# Reshaping a nanobody against a DUF1428 protein

The starting design is a nanobody modelled against a DUF1428 family protein from Bacillaceae. All structures and binding outcomes here come from computation rather than measurement.

Target sequence: MYTVLCFFRVKKKNVEQFVKMTRKSGDILESHGTISHHVYFSNMLTGRQGSMGVLNLMEVDEDEELLMAQSVFNSEDHYYEVMKSVKSNDMIHYLDEYLKDLVEMTRVVTSSFTTKHPQ

Starting nanobody: QVQLVESGGGVVQPGRSLRLSCAASGSTSNVFEMGWYRQAPGKQRELVASIYLRSGSTNYADSVKGRFTISRDNSKNTMYLQMNSLKPEDTAVYYCYADTKDGSYPFFGKLDDYWGQGTQVTVSS

Modelled complex:
């Protein structure tokens, strides 16, 4: 299993549109082989029982919401197969450009994780 | 940007071997796949072999399976195609290619492909 997590700080006025566009991206990804794609609203961002919360690592302004998108793939190779499969999709290009207008790209936090231990 | 330089083409007799090399330079950190296409006169360009750089997984056209082997030297940013048991139908211009992805979210990036100038392989009796 291979997963990509992206954290977005989105102005509250743009959240509805951001979620609509990101869900459209997810539908295209799933139609091209992505196992699942979900957009999550923040719920509990403060630390508990001696742990740090996400707000200790990421600054979220009062007029913003923190959203997380997750895409799941069978493997890193499968992720690249899906990326190649959607390369010629005109909607993917449009959605990519649209999302750049809704967020400050330097404040997007991205990560990937795998269940396969490195060799 | 990625620059690709092929070498190792030539004229050989059927049943002989050649080894093609592809040296990659420039902004290579985003390259996730490399491989070879070939184009014979009057035919469409076709995939010959490819390799995913992180996993090492390979893919081959049916027409070359068991005869051709793709490999990579991680330390030199160089990819190789070992071509054994060459046949006249392998005669073509062979192009090295590299696929890149810029960006970490599925749609916040740009997929690009880069191509070498090609190297001629001629198999004739």
């Amino acid at each position: 299993m291979y997963t990509v997590l992206c954290f977005f700080r989105v102005k509250k006025k743009n959240v509805e549109q951001f979620v609509k566009m990101t869900r459209k991206s997810g539908d295209i990804l799933e139609s091209h082989g992505t196992i699942s794609h979900h957009v999550y609203f923040s719920n509990m961002l403060t630390g508990r029982q001696g742990s740090m919360g996400v707000l200790n690592l990421m600054e979220v302004d009062e007029d913003e919401e923190l959203l997380m998108a997750q895409s799941v793939f069978n493997s890193e190779d499968h992720y690249y197969e899906v990326m190649k499969s959607v390369k010629s999709n005109d909607m993917i290009h449009y959605l990519d450009e649209y999302l750049k207008d809704l967020v400050e790209m330097t404040r997007v936090v991205t990560s990937s994780f795998t269940t396969k231990h490195p060799q | 940007q990625v620059q690709l330089v092929e070498s190792g083409g030539g004229v050989v007799q059927p049943g002989r071997s050649l080894r093609l090399s592809c040296a990659a330079s420039g902004s290579t950190s985003n390259v996730f796949e490399m491989g070879w296409y070939r184009q014979a006169p009057g035919k469409q360009r076709e995939l010959v072999a490819s390799i995913y750089l992180r996993s090492g997984s390979t893919n081959y056209a049916d027409s070359v399976k068991g005869r051709f082997t793709i490999s990579r030297d991680n330390s030199k940013n160089t990819m190789y195609l070992q071509m054994n048991s060459l046949k006249p139908e392998d005669t073509a211009v062979y192009y090295c290619y590299a696929d890149t992805k810029d960006g970490s979210y599925p749609f916040f990036g740009k997929l690009d492909d880069y191509w070498g100038q090609g190297t001629q392989v001629t198999v004739s009796s």

Numbering runs sequentially along each chain, without an antibody scheme. The binder's CDR1 loop rests on target Tyr80 and Lys84, while CDR2 meets the same helix around target Glu76, Asp77 and Glu81. CDR3 sets binder Tyr105, Pro106, Phe107 and Phe108 against a largely hydrophobic surface of strands and helices.

Each mutant makes substitutions in the best binder so far, called the incumbent, which is initially the starting design.

## Leu111Ile

Binder Leu111, in CDR3, lies against target Met83, Lys84 and Lys87. What happens with its isomer, isoleucine?

Prediction: The mutant comes out level with the incumbent and is not kept. Ile111 still touches target Met83 and Lys87, so either branching pattern seems acceptable.

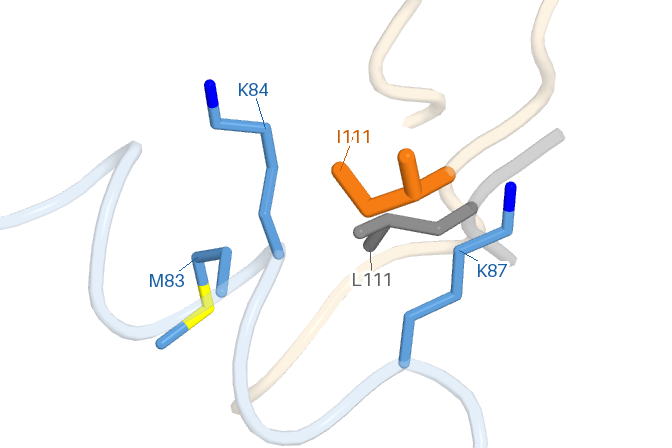
Leu111Ile beside target Met83, Lys84 and Lys87, with the old side chain gray, the new one orange and target residues blue. Here and below, any dashes link polar atoms that lie close in one sampled model; the text counts only contacts that most of the models share.

## Asp113Glu

Binder Asp113, in CDR3, forms a salt bridge with target Lys87. Does a longer acid make a difference?

Prediction: Modelled binding is about the same, and the incumbent stays. Glu113 only grazes target Lys87, suggesting that the bridge matters little in this pose.

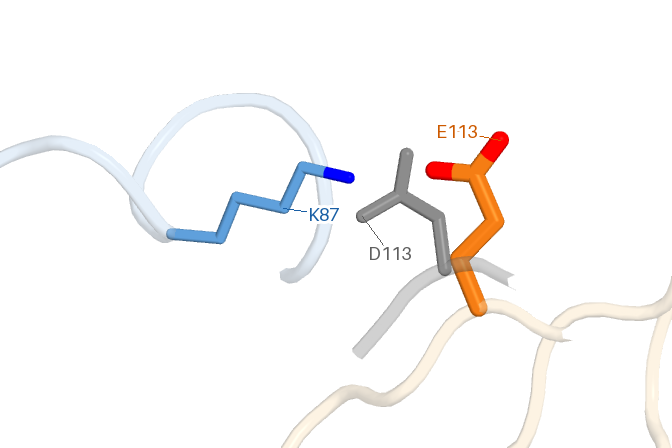
Asp113Glu with target Lys87.

## Gly109Val

Binder Gly109, in CDR3, just brushes target Asp96. What does adding a valine side chain do?

Prediction: Neither design comes out ahead, so glycine remains. Val109 reaches target Met83 while binder Lys101 loses it, perhaps an even trade.

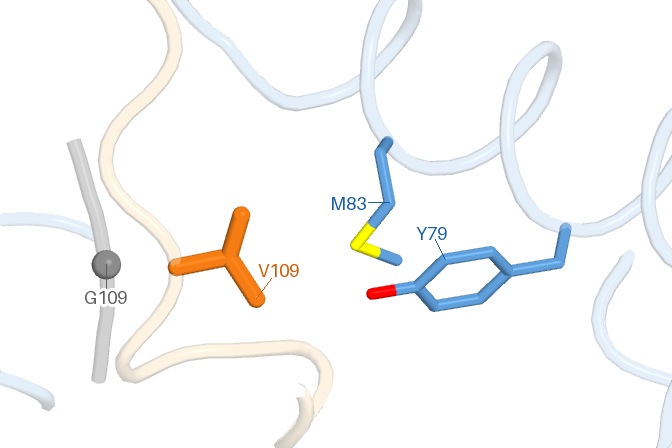
Gly109Val with target Tyr79 and Met83.

## Lys101Pro + Ser104Gln + Phe107Tyr

In CDR3, binder Lys101 touches target Tyr79 and Met83, and binder Ser104 hydrogen-bonds to target Thr110. Binder Phe107 contacts target Ser25, Leu29, Ile92 and Asp96. How does changing all three play out?

Prediction: This mutant is predicted to bind far worse. The pose shifts, Pro101 and Gln104 hold no steady contacts, and Tyr107 moves to target Phe8, His37 and Ala69, hydrogen-bonding to the histidine. Proline may distort the loop, but its effect is not isolated.

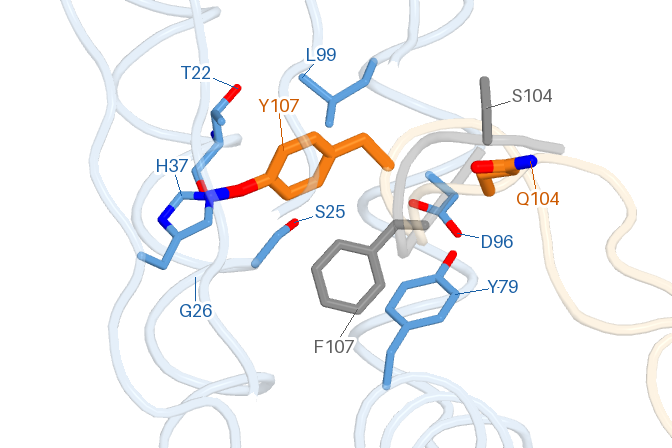
Phe107Tyr and Ser104Gln among target residues including Ser25, His37, Tyr79 and Asp96.

## Glu33Trp

Binder Glu33, in CDR1, makes a salt bridge to target Lys84. How does tryptophan fare there?

Prediction: It comes out far behind, with no reliable pose. Losing the charge pair, adding a bulky ring, or both could be responsible.

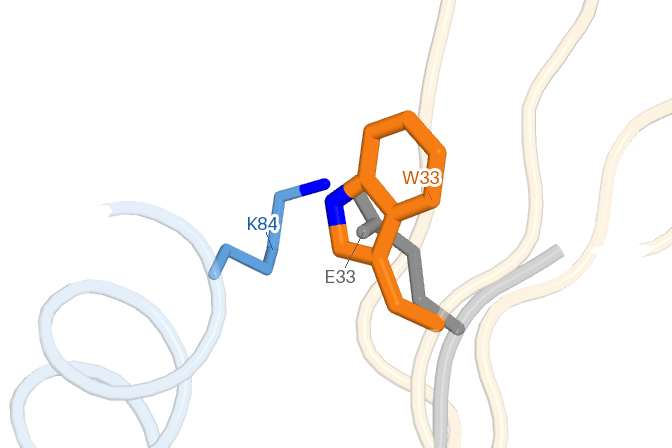
Glu33Trp with target Lys84.

## Gly109His + Leu111Gln

Binder Gly109 skims target Asp96, and binder Leu111 covers target Met83, Lys84 and Lys87. What follows when both become polar?

Prediction: Binding is predicted to be much weaker, and the binder's placement becomes uncertain. Valine and isoleucine are tolerated at these respective positions, so polarity or histidine's bulk may be the problem.

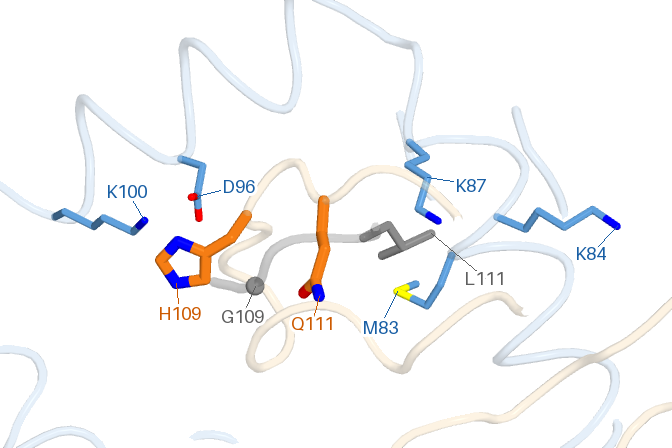
Leu111Gln and Gly109His with target Met83, Lys84, Lys87, Asp96 and Lys100.

## Phe32Met + Phe107His

Binder Phe32, in CDR1, leans on target Tyr80 and Lys84, while binder Phe107 sits by target Leu29 and Ile92. What if methionine and histidine replace them?

Prediction: The pair falls far behind, leaving no trustworthy pose to inspect. Reduced hydrophobic packing at either site is a plausible cause.

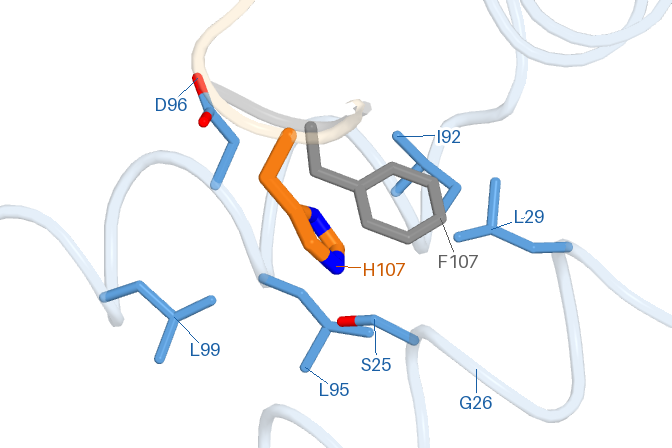
Phe107His among target residues including Ser25, Leu29, Ile92 and Asp96.

## Asp112Gln

Binder Asp112, in CDR3, has no lasting contact with the target. Does removing its charge matter?

Prediction: The mutant is predicted to bind about equally well and is set aside. Gln112 also stays clear of the target, which probably explains the tie.

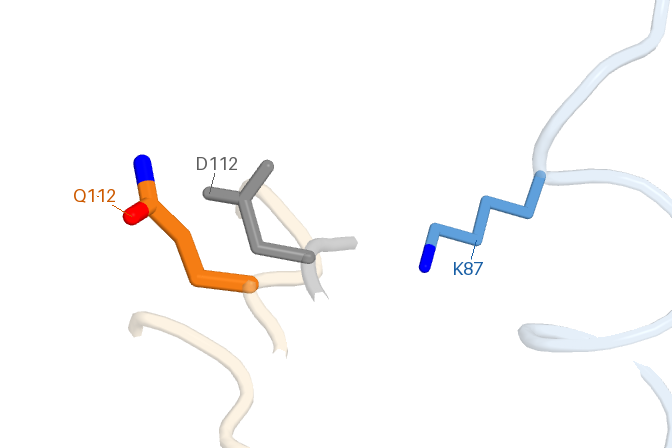
Asp112Gln with target Lys87.

## Phe107Tyr

Binder Phe107 touches target Ser25, Leu29, Ile92 and Asp96. What does adding a hydroxyl do on its own?

Prediction: The result is a draw, and phenylalanine stays. Tyr107 keeps target Leu29 and takes over target Phe8, His37 and Ala69 from binder Tyr105. The earlier triple mutant's large loss therefore probably involves Lys101Pro, Ser104Gln or the combination.

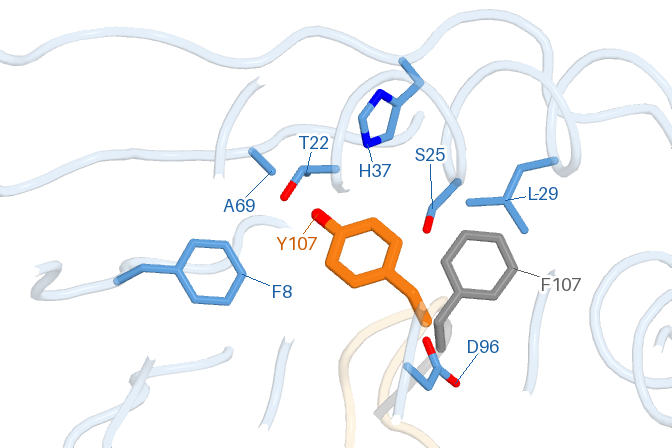
Phe107Tyr among target residues including Phe8, Leu29, His37 and Ala69.

## Tyr105Thr + Asp112Glu

Binder Tyr105 lies across target strand residues Cys6, Phe8, His37 and Ala69, whereas binder Asp112 has no steady partner. How do threonine and glutamate compare?

Prediction: Expected binding hardly changes, and neither is kept. Thr105 only brushes target Cys6 and Thr110, and Glu112 remains unengaged. New contacts from binder Pro106 to target Val4 and binder Phe107 to target His37 may offset the missing ring.

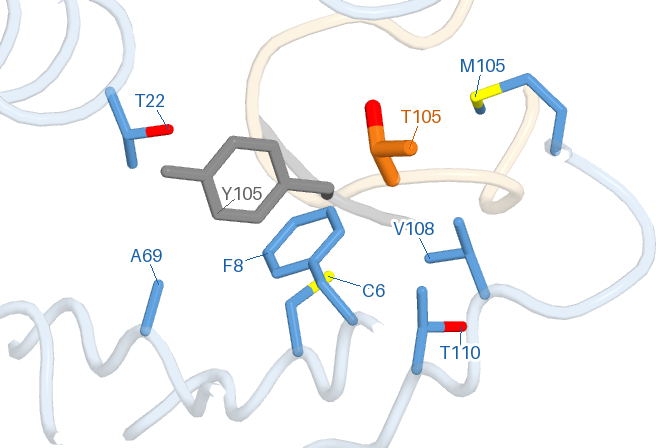
Tyr105Thr among target residues including Cys6, Phe8, Ala69 and Thr110.

## Asp99Leu + Leu111Ile

Binder Asp99, in CDR3, scarcely reaches target Lys84, and binder Leu111 rests on target Met83, Lys84 and Lys87. What comes of leucine and isoleucine here?

Prediction: The mutant is predicted to bind better and becomes the incumbent. In a shifted pose, binder Leu99 presses against target Lys84, while Ile111 retains its predecessor's partners. Since Leu111Ile alone is neutral, Asp99Leu probably drives the gain, perhaps by covering the lysine's hydrocarbon stem.

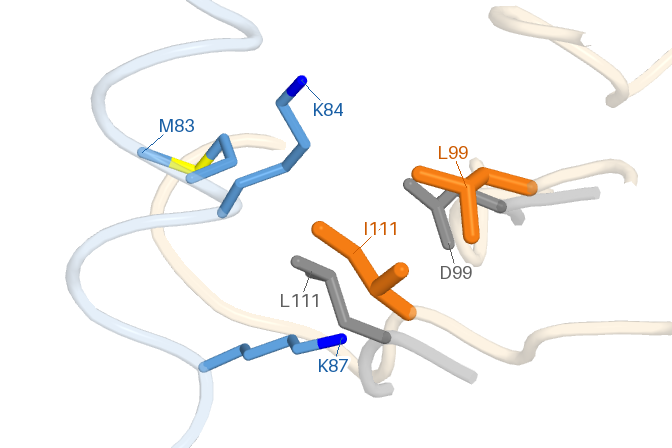
Leu111Ile and Asp99Leu with target Met83, Lys84 and Lys87.

## Arg54Lys

Binder Arg54, in CDR2, lies against target Glu76 and forms a salt bridge with it. Does the choice of positive residue matter?

Prediction: The two come out even, so arginine is retained. Lys54 makes the same contacts, suggesting that either cation serves.

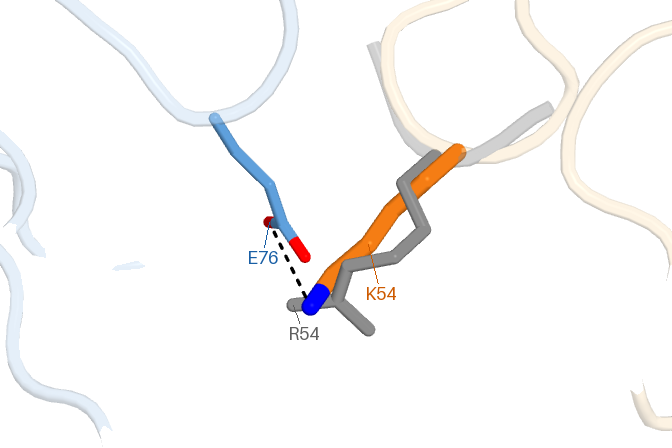
Arg54Lys with target Glu76.

## Tyr52His

Binder Tyr52, in CDR2, contacts target Asp77, Tyr80 and Glu81, and hydrogen-bonds to target Glu81 and Lys84. What does histidine do in its place?

Prediction: This mutant is predicted to bind more weakly. His52 keeps only the contact with target Asp77 and the bond to target Glu81, and that glutamate now lies near the like-charged binder Glu33. A smaller, more polar ring may cover this helix less well.

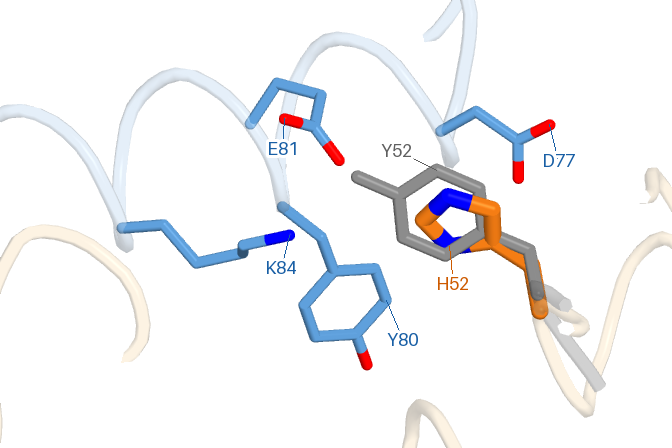
Tyr52His with target Asp77, Tyr80, Glu81 and Lys84.

## Lys101Tyr

Binder Lys101 now runs along target Tyr79, Tyr80 and Met83, hydrogen-bonding to the first. How does tyrosine compare?

Prediction: Tyrosine comes out ahead and is carried forward. It touches the same residues without the hydrogen bond, and its ring plausibly suits this aromatic and methionine patch. The pose also shifts, bringing binder Tyr105 to target Ser25 and the backbone of target Thr22, so some benefit may be indirect.

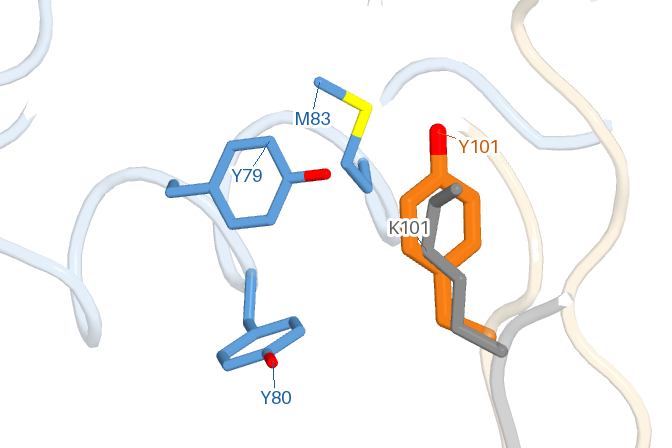
Lys101Tyr with target Tyr79, Tyr80 and Met83.

## Tyr101Arg

Binder Tyr101 sits on target Tyr79, Tyr80 and Met83. What happens with arginine's flat, charged tip?

Prediction: Arginine is predicted to bind worse, so tyrosine stays. As the pose shifts, Arg101 touches and hydrogen-bonds to target Tyr79 but loses target Tyr80 and Met83. As with lysine, a flexible cation seems a poorer match than the ring.

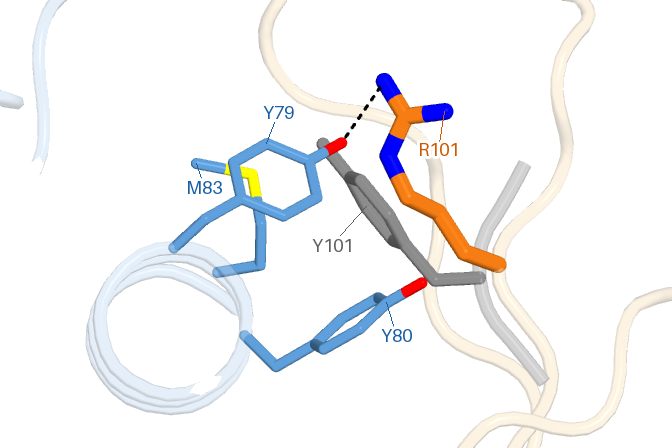
Tyr101Arg with target Tyr79, Tyr80 and Met83.

## Tyr52Phe + Thr100Ser + Asp113Glu

Binder Tyr52 lies along the target helix, bonding to its Glu81 and Lys84. In CDR3, binder Thr100 and Asp113 currently lack steady partners. What do three conservative substitutions add up to?

Prediction: The mutant is predicted to bind more tightly, and all three enter the incumbent. Phe52 touches target Asp77 and Glu81 without hydrogen bonds, Ser100 stays unengaged, and Glu113 forms a salt bridge with target Lys87. That bridge may help, but Asp113Glu alone is neutral in the starting design, and no single substitution can be credited.

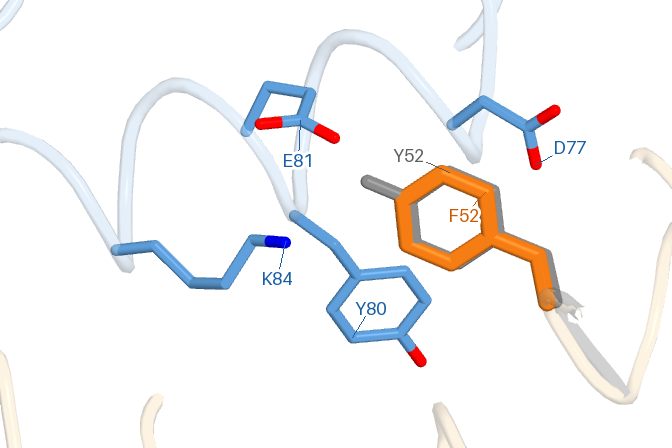
Tyr52Phe with target Asp77, Tyr80, Glu81 and Lys84.

## Phe32Gly + Ser57Trp + Leu99Phe

Binder Phe32 meets target Tyr80 and Lys84, and binder Leu99 touches the same lysine. Binder Ser57, in CDR2, hydrogen-bonds to target Asp77. What does resizing all three do?

Prediction: The mutant lands far behind the incumbent and cannot be placed with confidence. Glycine removes a ring while the two larger residues may crowd the helix, and any of these could contribute.

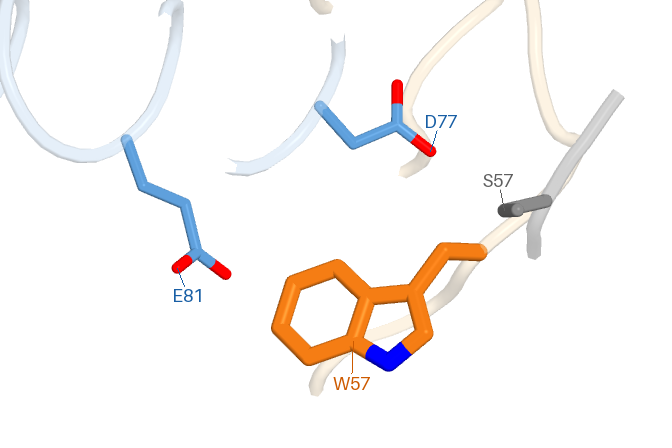
Ser57Trp with target Asp77 and Glu81.

## Phe32Leu + Tyr101Leu + Phe107Trp

Binder Phe32 touches target Tyr80 and Lys84, and binder Tyr101 touches target Tyr79, Tyr80 and Met83. Binder Phe107 now nestles among target Cys6, Phe18, Leu99, Lys100, Val103, Met105 and Val108. How do two leucines and a tryptophan fare?

Prediction: Much weaker binding is predicted, and the pose moves. Leu32 loses target Lys84, Leu101 loses target Met83, and Trp107 shifts toward target Phe8, Thr22, His37 and Ala69. Tryptophan may be too large for the pocket, although the three effects cannot be separated.

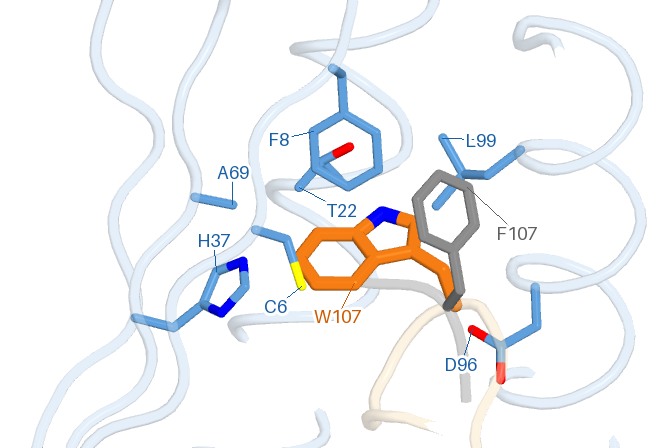
Phe107Trp among target residues including Cys6, Phe8, Thr22, His37 and Ala69.

## The final design and the target's preferences

The best design carries Tyr52Phe + Asp99Leu + Thr100Ser + Lys101Tyr + Leu111Ile + Asp113Glu. It is predicted to bind far better than the start, with a confidently modelled interface.

Final sequence: QVQLVESGGGVVQPGRSLRLSCAASGSTSNVFEMGWYRQAPGKQRELVASIFLRSGSTNYADSVKGRFTISRDNSKNTMYLQMNSLKPEDTAVYYCYALSYDGSYPFFGKIDEYWGQGTQVTVSS

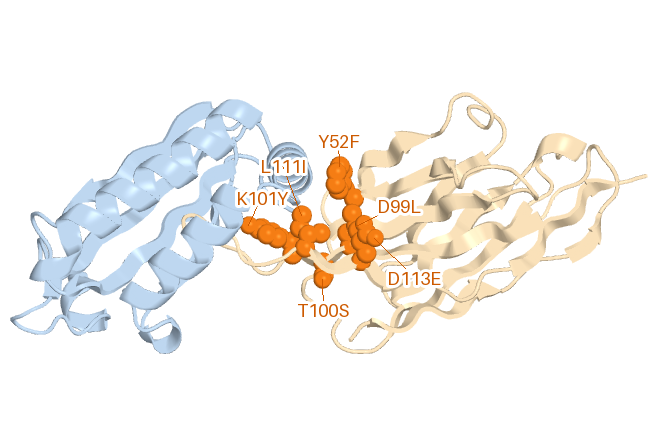
The final complex, with the target pale blue, the binder pale orange and side chains that differ from the start as orange spheres.

Along the target helix from Glu76 to Lys87, the predictions favor hydrophobic cover: aromatic rings at binder positions 32, 52 and 101, and aliphatic side chains at 99 and 111. Polar partners flank them. A cation at binder 54 meets target Glu76, binder Ser55 and Ser57 bond to target Asp77, and binder Glu33 and Glu113 pair with target Lys84 and Lys87 respectively.

At the CDR3 tip, the favored design keeps binder Tyr105 and Pro106 between the target's strands and its Thr22 helix, although threonine at 105 is tolerated in the starting pose. Binder Phe107 fills the hydrophobic pocket around target Phe18 and Met105, and binder Phe108 lies against target Met83, Val86 and Ile92.

The predictions disfavor tryptophan at binder 33, histidine at 52 and a positive residue at 101. Every mutant that replaces binder Phe32 also falls far behind, as do those with proline at 101 or polar residues at both 109 and 111, though these warnings rest on combined substitutions.